Editing a nanobody against a HIRAN protein

Target, a HIRAN protein from Prolixibacteraceae: MNRFDFIKRIFLSGAAALVAKHAGAGVPERTTEIYLNSPYIAGFKYYNGSELEKHLKKNDELTLQRQPENPHDYFAVEVFRKNQKLGYLPRTDNKIVARMMDQGVKVKARIRSIDPEAQPFKRVKIRVYSEIKTGKM

Starting nanobody (both chains are numbered sequentially): DVQLVESGGGLVQPGGSLRLSCAASESIYRFNLMAWYRQGPGEQRELVAVIWSDGTAEYADSVKGRFTISRDNAKNMVYLLMSNLRPEDTAVYYCNRYSGEPWGQGTQVTVSS

Predicted complex (target, then binder):
Amino acid sequence: MNRFDFIKRIFLSGAAALVAKHAGAGVPERTTEIYLNSPYIAGFKYYNGSELEKHLKKNDELTLQRQPENPHDYFAVEVFRKNQKLGYLPRTDNKIVARMMDQGVKVKARIRSIDPEAQPFKRVKIRVYSEIKTGKM
Amino acid sequence: DVQLVESGGGLVQPGGSLRLSCAASESIYRFNLMAWYRQGPGEQRELVAVIWSDGTAEYADSVKGRFTISRDNAKNMVYLLMSNLRPEDTAVYYCNRYSGEPWGQGTQVTVSS
Repeated sequence: MNRFDFIKRIFLSGAAALVAKHAGAGVPERTTEIYLNSPYIAGFKYYNGSELEKHLKKNDELTLQRQPENPHDYFAVEVFRKNQKLGYLPRTDNKIVARMMDQGVKVKARIRSIDPEAQPFKRVKIRVYSEIKTGKM
Repeated sequence: DVQLVESGGGLVQPGGSLRLSCAASESIYRFNLMAWYRQGPGEQRELVAVIWSDGTAEYADSVKGRFTISRDNAKNMVYLLMSNLRPEDTAVYYCNRYSGEPWGQGTQVTVSS
């Protein structure tokens, strides 16, 4: 199986699983957020963070994206606000999150605090959560 | 459906130890991870420890060096050995795989002087 055939099978398998997973979804499924950790954004000054800092607010939603091809950190997780990269999860705090994301766990993040007087690597603290389906609660 | 039963909780003094157990109705080696979570009164459920299918373990910062997660695939058991317990460790403890459902009833751990 060549690389393109493998990618096609992943897409088809994922689509089929998604359809089966939502076959009865007329009623909203309940989820619970499981708190994971509260790291600072690493690399903030080297990405769009310095230009975006004045637009960041507590509770802004952030998107996390796995970067397994990163040559320097196998567990790299990129942090975005909308379409703009703010940096990474720190290498010291990313392994659990990265491995959970690789297993298909939906992981979200929000800005917890912003301290413009702190050094860049301690300027933006975030809260990282996983979402897990529950019947209740 | 996988059924999960947590046990081993109780009332313990600060500095004490407890061993929590999680019995699963199916072979746990089939899950990419098993984890312990906890939820204190009025608090959000949080991750405590995770053990991956390759046997490696990771811990929340608040419990590193005090808690140990382990698994016994032959017995379909996951354990949490808790040492040097503190009042802030008081919570209902749950084990689960990453997909979440179903949750067990949990086991109450209360640390008080």

None of these binders has been made or tested; all structures and binding effects are predictions.

1. Q: What does changing binder serine 99 to aspartate and glycine 100 to isoleucine do to affinity?

A: It sharply reduces predicted affinity. Both original CDR3 residues only graze target Ile132 and Lys133, and the candidate has no reliable pose. Such light contacts do not explain the loss. The starting design remains the template for further edits.

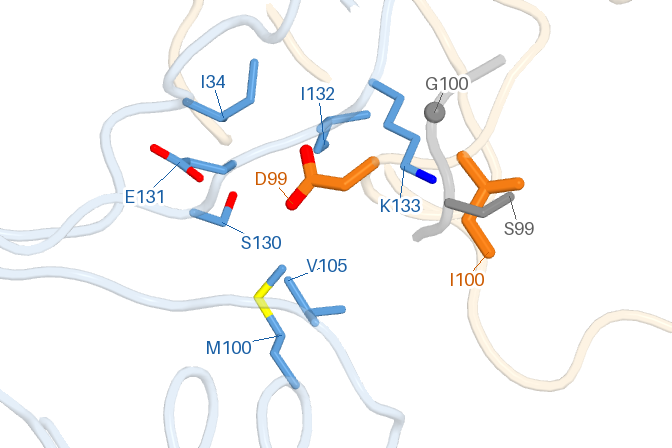
Serine 99 to aspartate and glycine 100 to isoleucine, overlaid on the template pose near target Ile132 and Lys133, with old side chains gray, new ones orange and target residues blue. In every panel, a dashed line is a polar contact in that particular model; the text follows the consensus of the predictions, so the two can differ.

2. Q: Could tryptophan 52 to aspartate with glutamate 101 to asparagine cost the binder some grip?

A: Yes, the predicted grip loosens greatly. In the template, CDR2's Trp52 rests against target Arg99 and Met100, while CDR3's Glu101 hydrogen-bonds to the backbone of target Thr134 and Gly135. The candidate finds no convincing placement. Losing the ring may matter, but the edits cannot be separated.

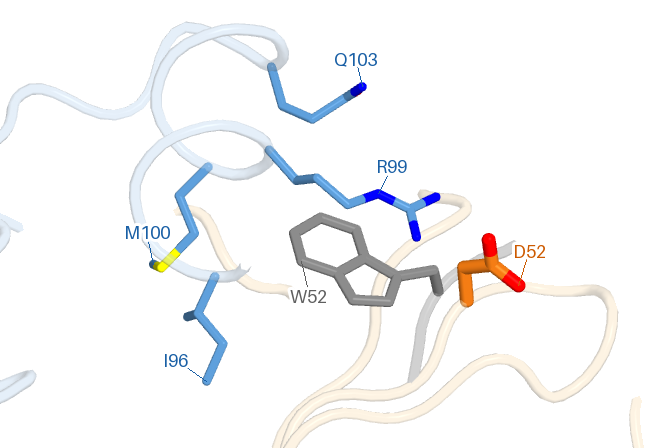
Tryptophan 52 to aspartate, overlaid on the template pose near target Arg99 and Met100.

3. Q: How does glutamate 58 to alanine with glycine 100 to lysine look for binding?

A: Poor: predicted binding deteriorates badly, and the pose is uncertain. Glu58 in CDR2 lies against target Ile96 and forms a salt bridge with target Lys95. Alanine cannot pair with that charge, though the new lysine may also contribute.

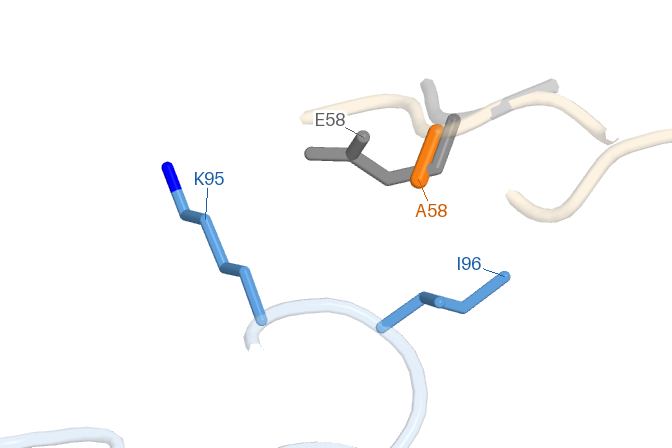
Glutamate 58 to alanine, with target Lys95 and Ile96.

4. Q: Is tyrosine 98 to lysine with glycine 100 to tyrosine better, worse or a tie?

A: Far worse, by prediction. Tyr98 in CDR3 contacts target Val105 and hydrogen-bonds to the backbone of target Gln103. No dependable pose emerges after the edits. Lysine may suit this uncharged patch poorly, or the new tyrosine may crowd the loop.

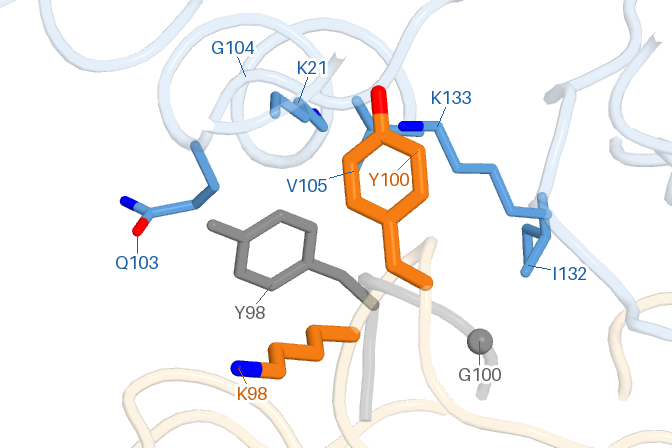
Tyrosine 98 to lysine and glycine 100 to tyrosine, overlaid on the template pose near target Gln103, Val105 and Lys133.

5. Q: What is the binding consequence of aspartate 54 to glutamine?

A: Greatly reduced predicted binding. Asp54 in CDR2 forms a salt bridge with target Arg99, and the glutamine candidate cannot be placed with confidence. Since this edit stands alone, it suggests that a short acidic side chain matters here.

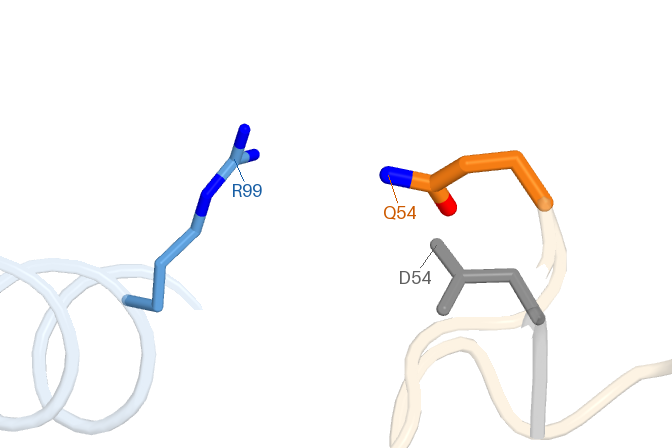
Aspartate 54 to glutamine, with target Arg99.

6. Q: What does tryptophan 52 to phenylalanine do to affinity?

A: It raises predicted affinity substantially. The smaller ring keeps target Arg99 and trades Met100 for Gln103. The pose shifts, bringing binder Leu33 against target Gln103, binder Leu47 against target Met100, and binder Glu58 against target Arg99. Less bulk may let the nanobody settle more snugly on this helix. This candidate becomes the template.

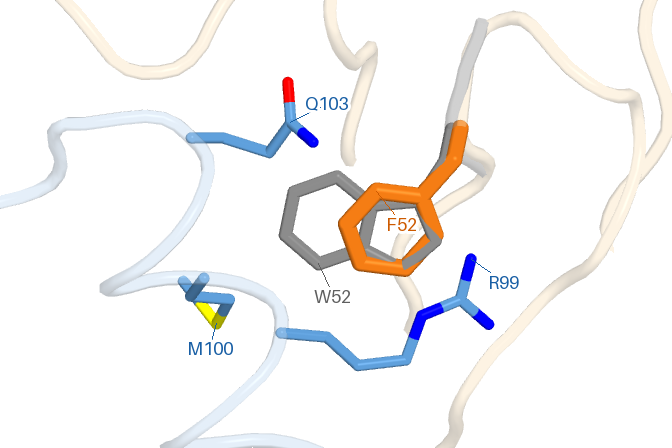
Tryptophan 52 to phenylalanine, with the old binder overlaid on the new pose near target Arg99, Met100 and Gln103.

7. Q: Could glycine 100 to leucine with glutamate 101 to tyrosine weaken the grip?

A: No, the predicted grip stays about the same. Leu100 leans on target Lys133, which glycine only brushed, and position 101 still just skims that lysine. Binder Tyr98 gains a hydrogen bond to the backbone of target Lys106 but loses contact with target Met100 and its bond to Ser130. These changes may cancel, and the template stays.

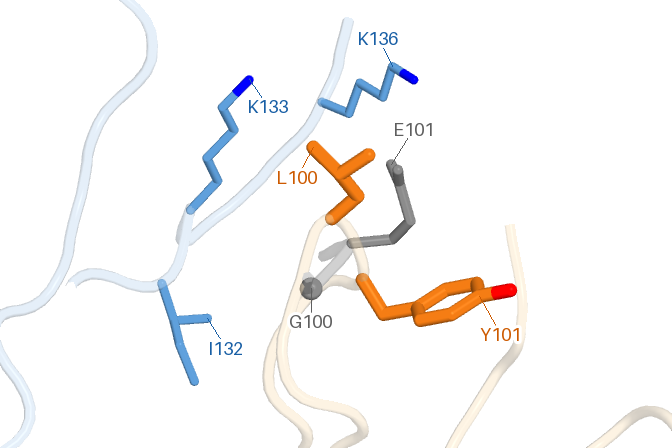
Glycine 100 to leucine and glutamate 101 to tyrosine, with target Ile132, Lys133 and Lys136.

8. Q: How does leucine 33 to phenylalanine with tyrosine 98 to asparagine look for binding?

A: Promising: predicted binding improves. In CDR1, Phe33 keeps leucine's contact with target Gln103 and adds Val105. Asn98 gives up tyrosine's contacts with target Met100, Val105 and Ser130 and meets Ile132. As the pose shifts, binder Gly100 bonds backbone to backbone with target Gly135, and framework Trp103 hydrogen-bonds to target Thr32. The new ring may take over nonpolar surface that tyrosine vacates, though neither edit can be credited alone. Both enter the template.

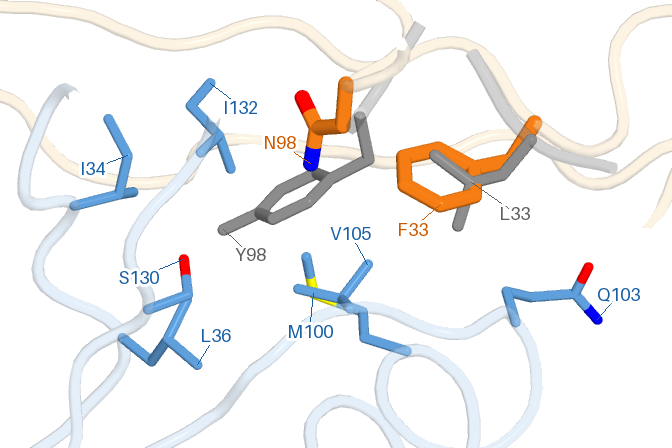
Leucine 33 to phenylalanine and tyrosine 98 to asparagine, with target Gln103, Val105 and Ile132.

9. Q: Is glutamate 58 to lysine with glycine 100 to arginine better, worse or a tie?

A: Far worse in the prediction, with no trustworthy pose. The template's Glu58 now forms salt bridges with both target Lys95 and Arg99, so lysine would probably be repelled. Arginine might also disturb the backbone bond between binder Gly100 and target Gly135.

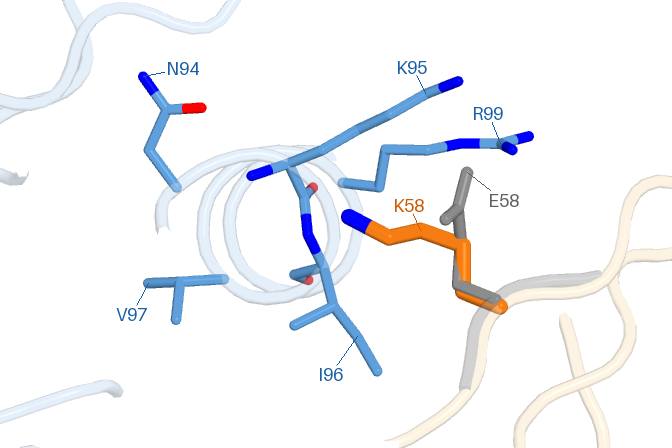
Glutamate 58 to lysine, overlaid on the template pose near target Lys95, Ile96 and Arg99.

10. Q: What follows for binding from phenylalanine 52 to tryptophan with glutamate 58 to lysine?

A: Much reduced predicted binding, with an unresolved pose. The pair replaces the ring against target Arg99 and Gln103 with the less favored tryptophan, and reverses the charge facing target Lys95 and Arg99. Tryptophan did allow a pose in the starting design, which makes lysine the likelier reason that none emerges.

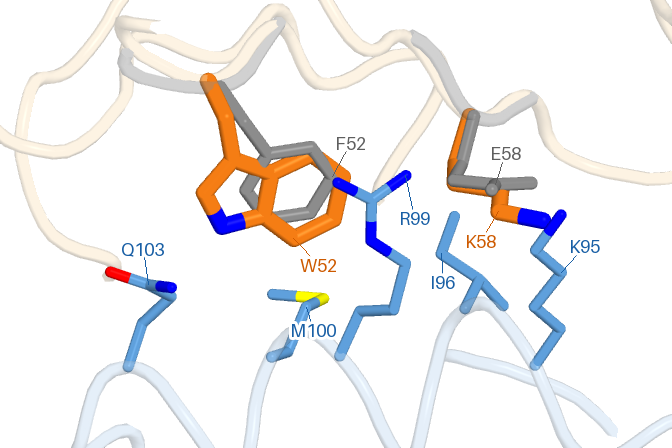
Phenylalanine 52 to tryptophan and glutamate 58 to lysine, overlaid on the template pose near target Lys95, Arg99 and Gln103.

11. Q: What does glutamate 58 to aspartate do to affinity?

A: It reduces predicted affinity. Asp58 still touches target Ile96 but loses both salt bridges. The pose shifts, and binder Gly100 loses its bond to target Gly135. Charge alone seems insufficient: aspartate is one carbon shorter and apparently cannot reach.

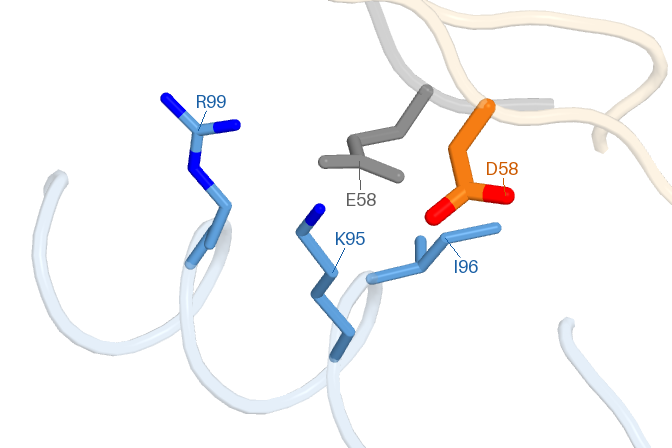
Glutamate 58 to aspartate, with target Lys95, Ile96 and Arg99.

12. Q: Could glutamate 58 to tyrosine cost the binder some grip?

A: Yes, the predicted grip loosens considerably. Tyrosine also keeps only target Ile96. In the shifted pose, binder Phe52 leaves target Gln103 and binder Thr56 loses its hydrogen bond to target Arg99. The bulky neutral ring seems both to forfeit the salt bridges and to unsettle its CDR2 neighbors.

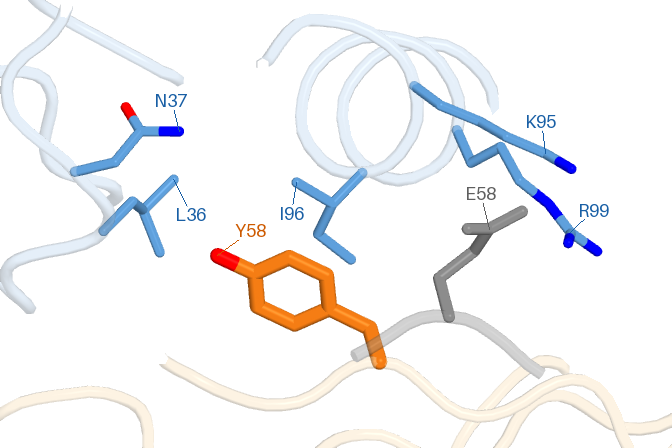
Glutamate 58 to tyrosine, with target Lys95, Ile96 and Arg99.

13. Q: How does phenylalanine 52 to isoleucine with aspartate 54 to isoleucine look for binding?

A: Poor: predicted binding falls steeply, and no credible pose remains. Target Arg99 loses both the ring beside it and an acidic partner. Replacing Asp54 alone was already costly, so this says little about isoleucine at 52.

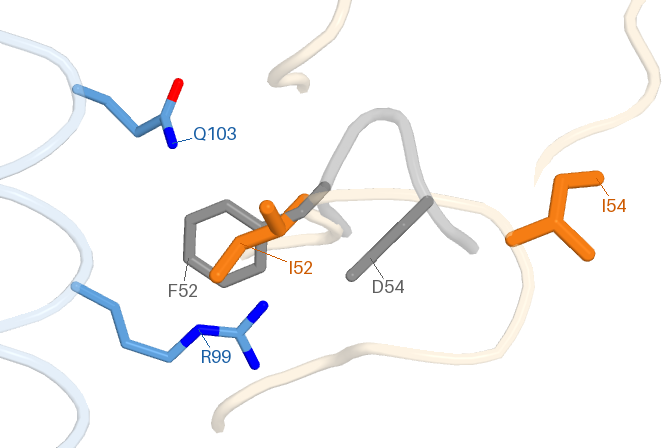
Phenylalanine 52 and aspartate 54 each changed to isoleucine, overlaid on the template pose near target Arg99 and Gln103.

14. Q: Is serine 99 to arginine with glutamate 101 to aspartate better, worse or a tie?

A: Better, by prediction. Binder Ser99 has no steady contact, and its replacement only brushes target Lys133. Asp101, like glutamate, skims target Lys133, Thr134 and Gly135. The pose shifts and binder Asn98 gains contact with target Lys133. The edited residues' own contacts hardly explain the gain, which may come from reshaping CDR3. Both edits join the template.

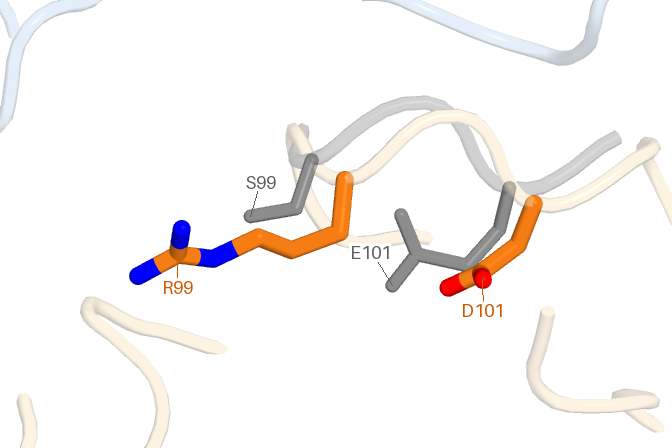
Serine 99 to arginine and glutamate 101 to aspartate, with no target residue close enough to be drawn.

15. Q: What is the binding consequence of asparagine 32 to arginine with phenylalanine 52 to isoleucine?

A: Severely reduced predicted binding, with the placement in doubt. Asn32 in CDR1 hydrogen-bonds to the backbone of target Gln103, a residue that binder Phe52 also contacts. A long arginine may not fit there, and branched isoleucine may be a poor substitute for a flat ring. Either could be responsible.

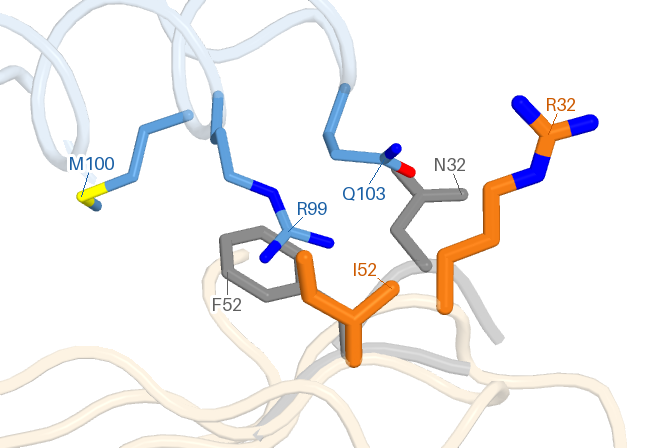
Asparagine 32 to arginine and phenylalanine 52 to isoleucine, overlaid on the template pose near target Arg99 and Gln103.

16. Q: What does valine 50 to isoleucine with phenylalanine 52 to glutamine do to affinity?

A: It reduces predicted affinity heavily, leaving no settled pose. Val50 in CDR2 nestles against target Ile96, where a larger residue might crowd. Glutamine also removes the aromatic face beside target Arg99 and Gln103. The two effects cannot be told apart, and the template stays.

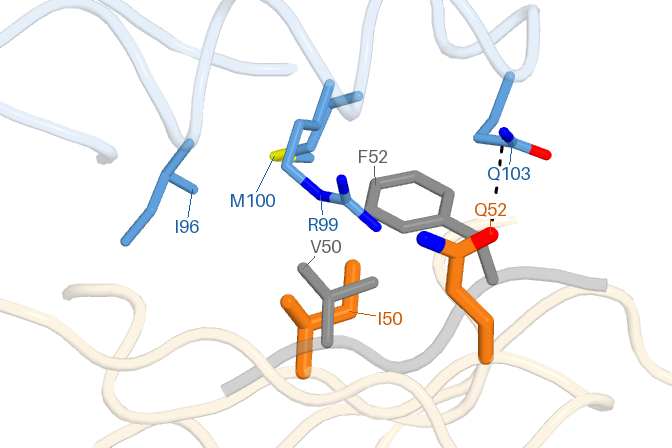
Valine 50 to isoleucine and phenylalanine 52 to glutamine, overlaid on the template pose near target Ile96, Arg99 and Gln103.

The best design overall is candidate 14, which carries Phe33, Phe52, Asn98, Arg99 and Asp101. It has a confidently modelled interface and is predicted to bind far better than the start.

Final sequence: DVQLVESGGGLVQPGGSLRLSCAASESIYRFNFMAWYRQGPGEQRELVAVIFSDGTAEYADSVKGRFTISRDNAKNMVYLLMSNLRPEDTAVYYCNRNRGDPWGQGTQVTVSS

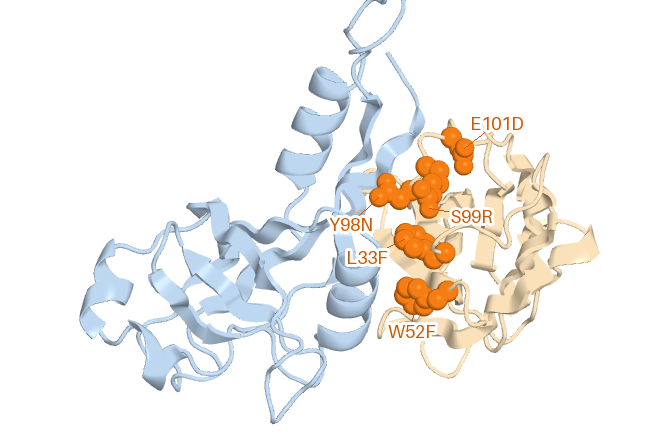
The final complex, with the target pale blue, the binder pale orange and side chains that differ from the start as orange spheres.

What does this target want? At the helix bearing target Lys95 and Arg99, the predictions favor acidic partners of suitable length: binder Asp54 for Arg99, and Glu58 for both. Binder Thr56 adds a hydrogen bond. At binder position 52 they favor phenylalanine over tryptophan, while non-aromatic residues all fare badly, though only in paired edits.

Around target Gln103 and Val105, the favored design keeps Asn32 and combines Phe33 with a small polar Asn98. Its Gly100 bonds to the backbone of target Lys133 and Gly135. Binder Arg99 and Asp101 help as a pair despite little direct contact.

The unedited framework also carries the modelled interface. Binder Arg45 and Leu47 form backbone bonds with target Tyr35, while binder Tyr37, Leu47 and Trp103 cover nonpolar surface that includes target Ile34, Leu36 and Ile132.

The predictions argue against neutralizing Asp54, against a shorter, neutral or positive residue at 58, and against giving up the ring at 52.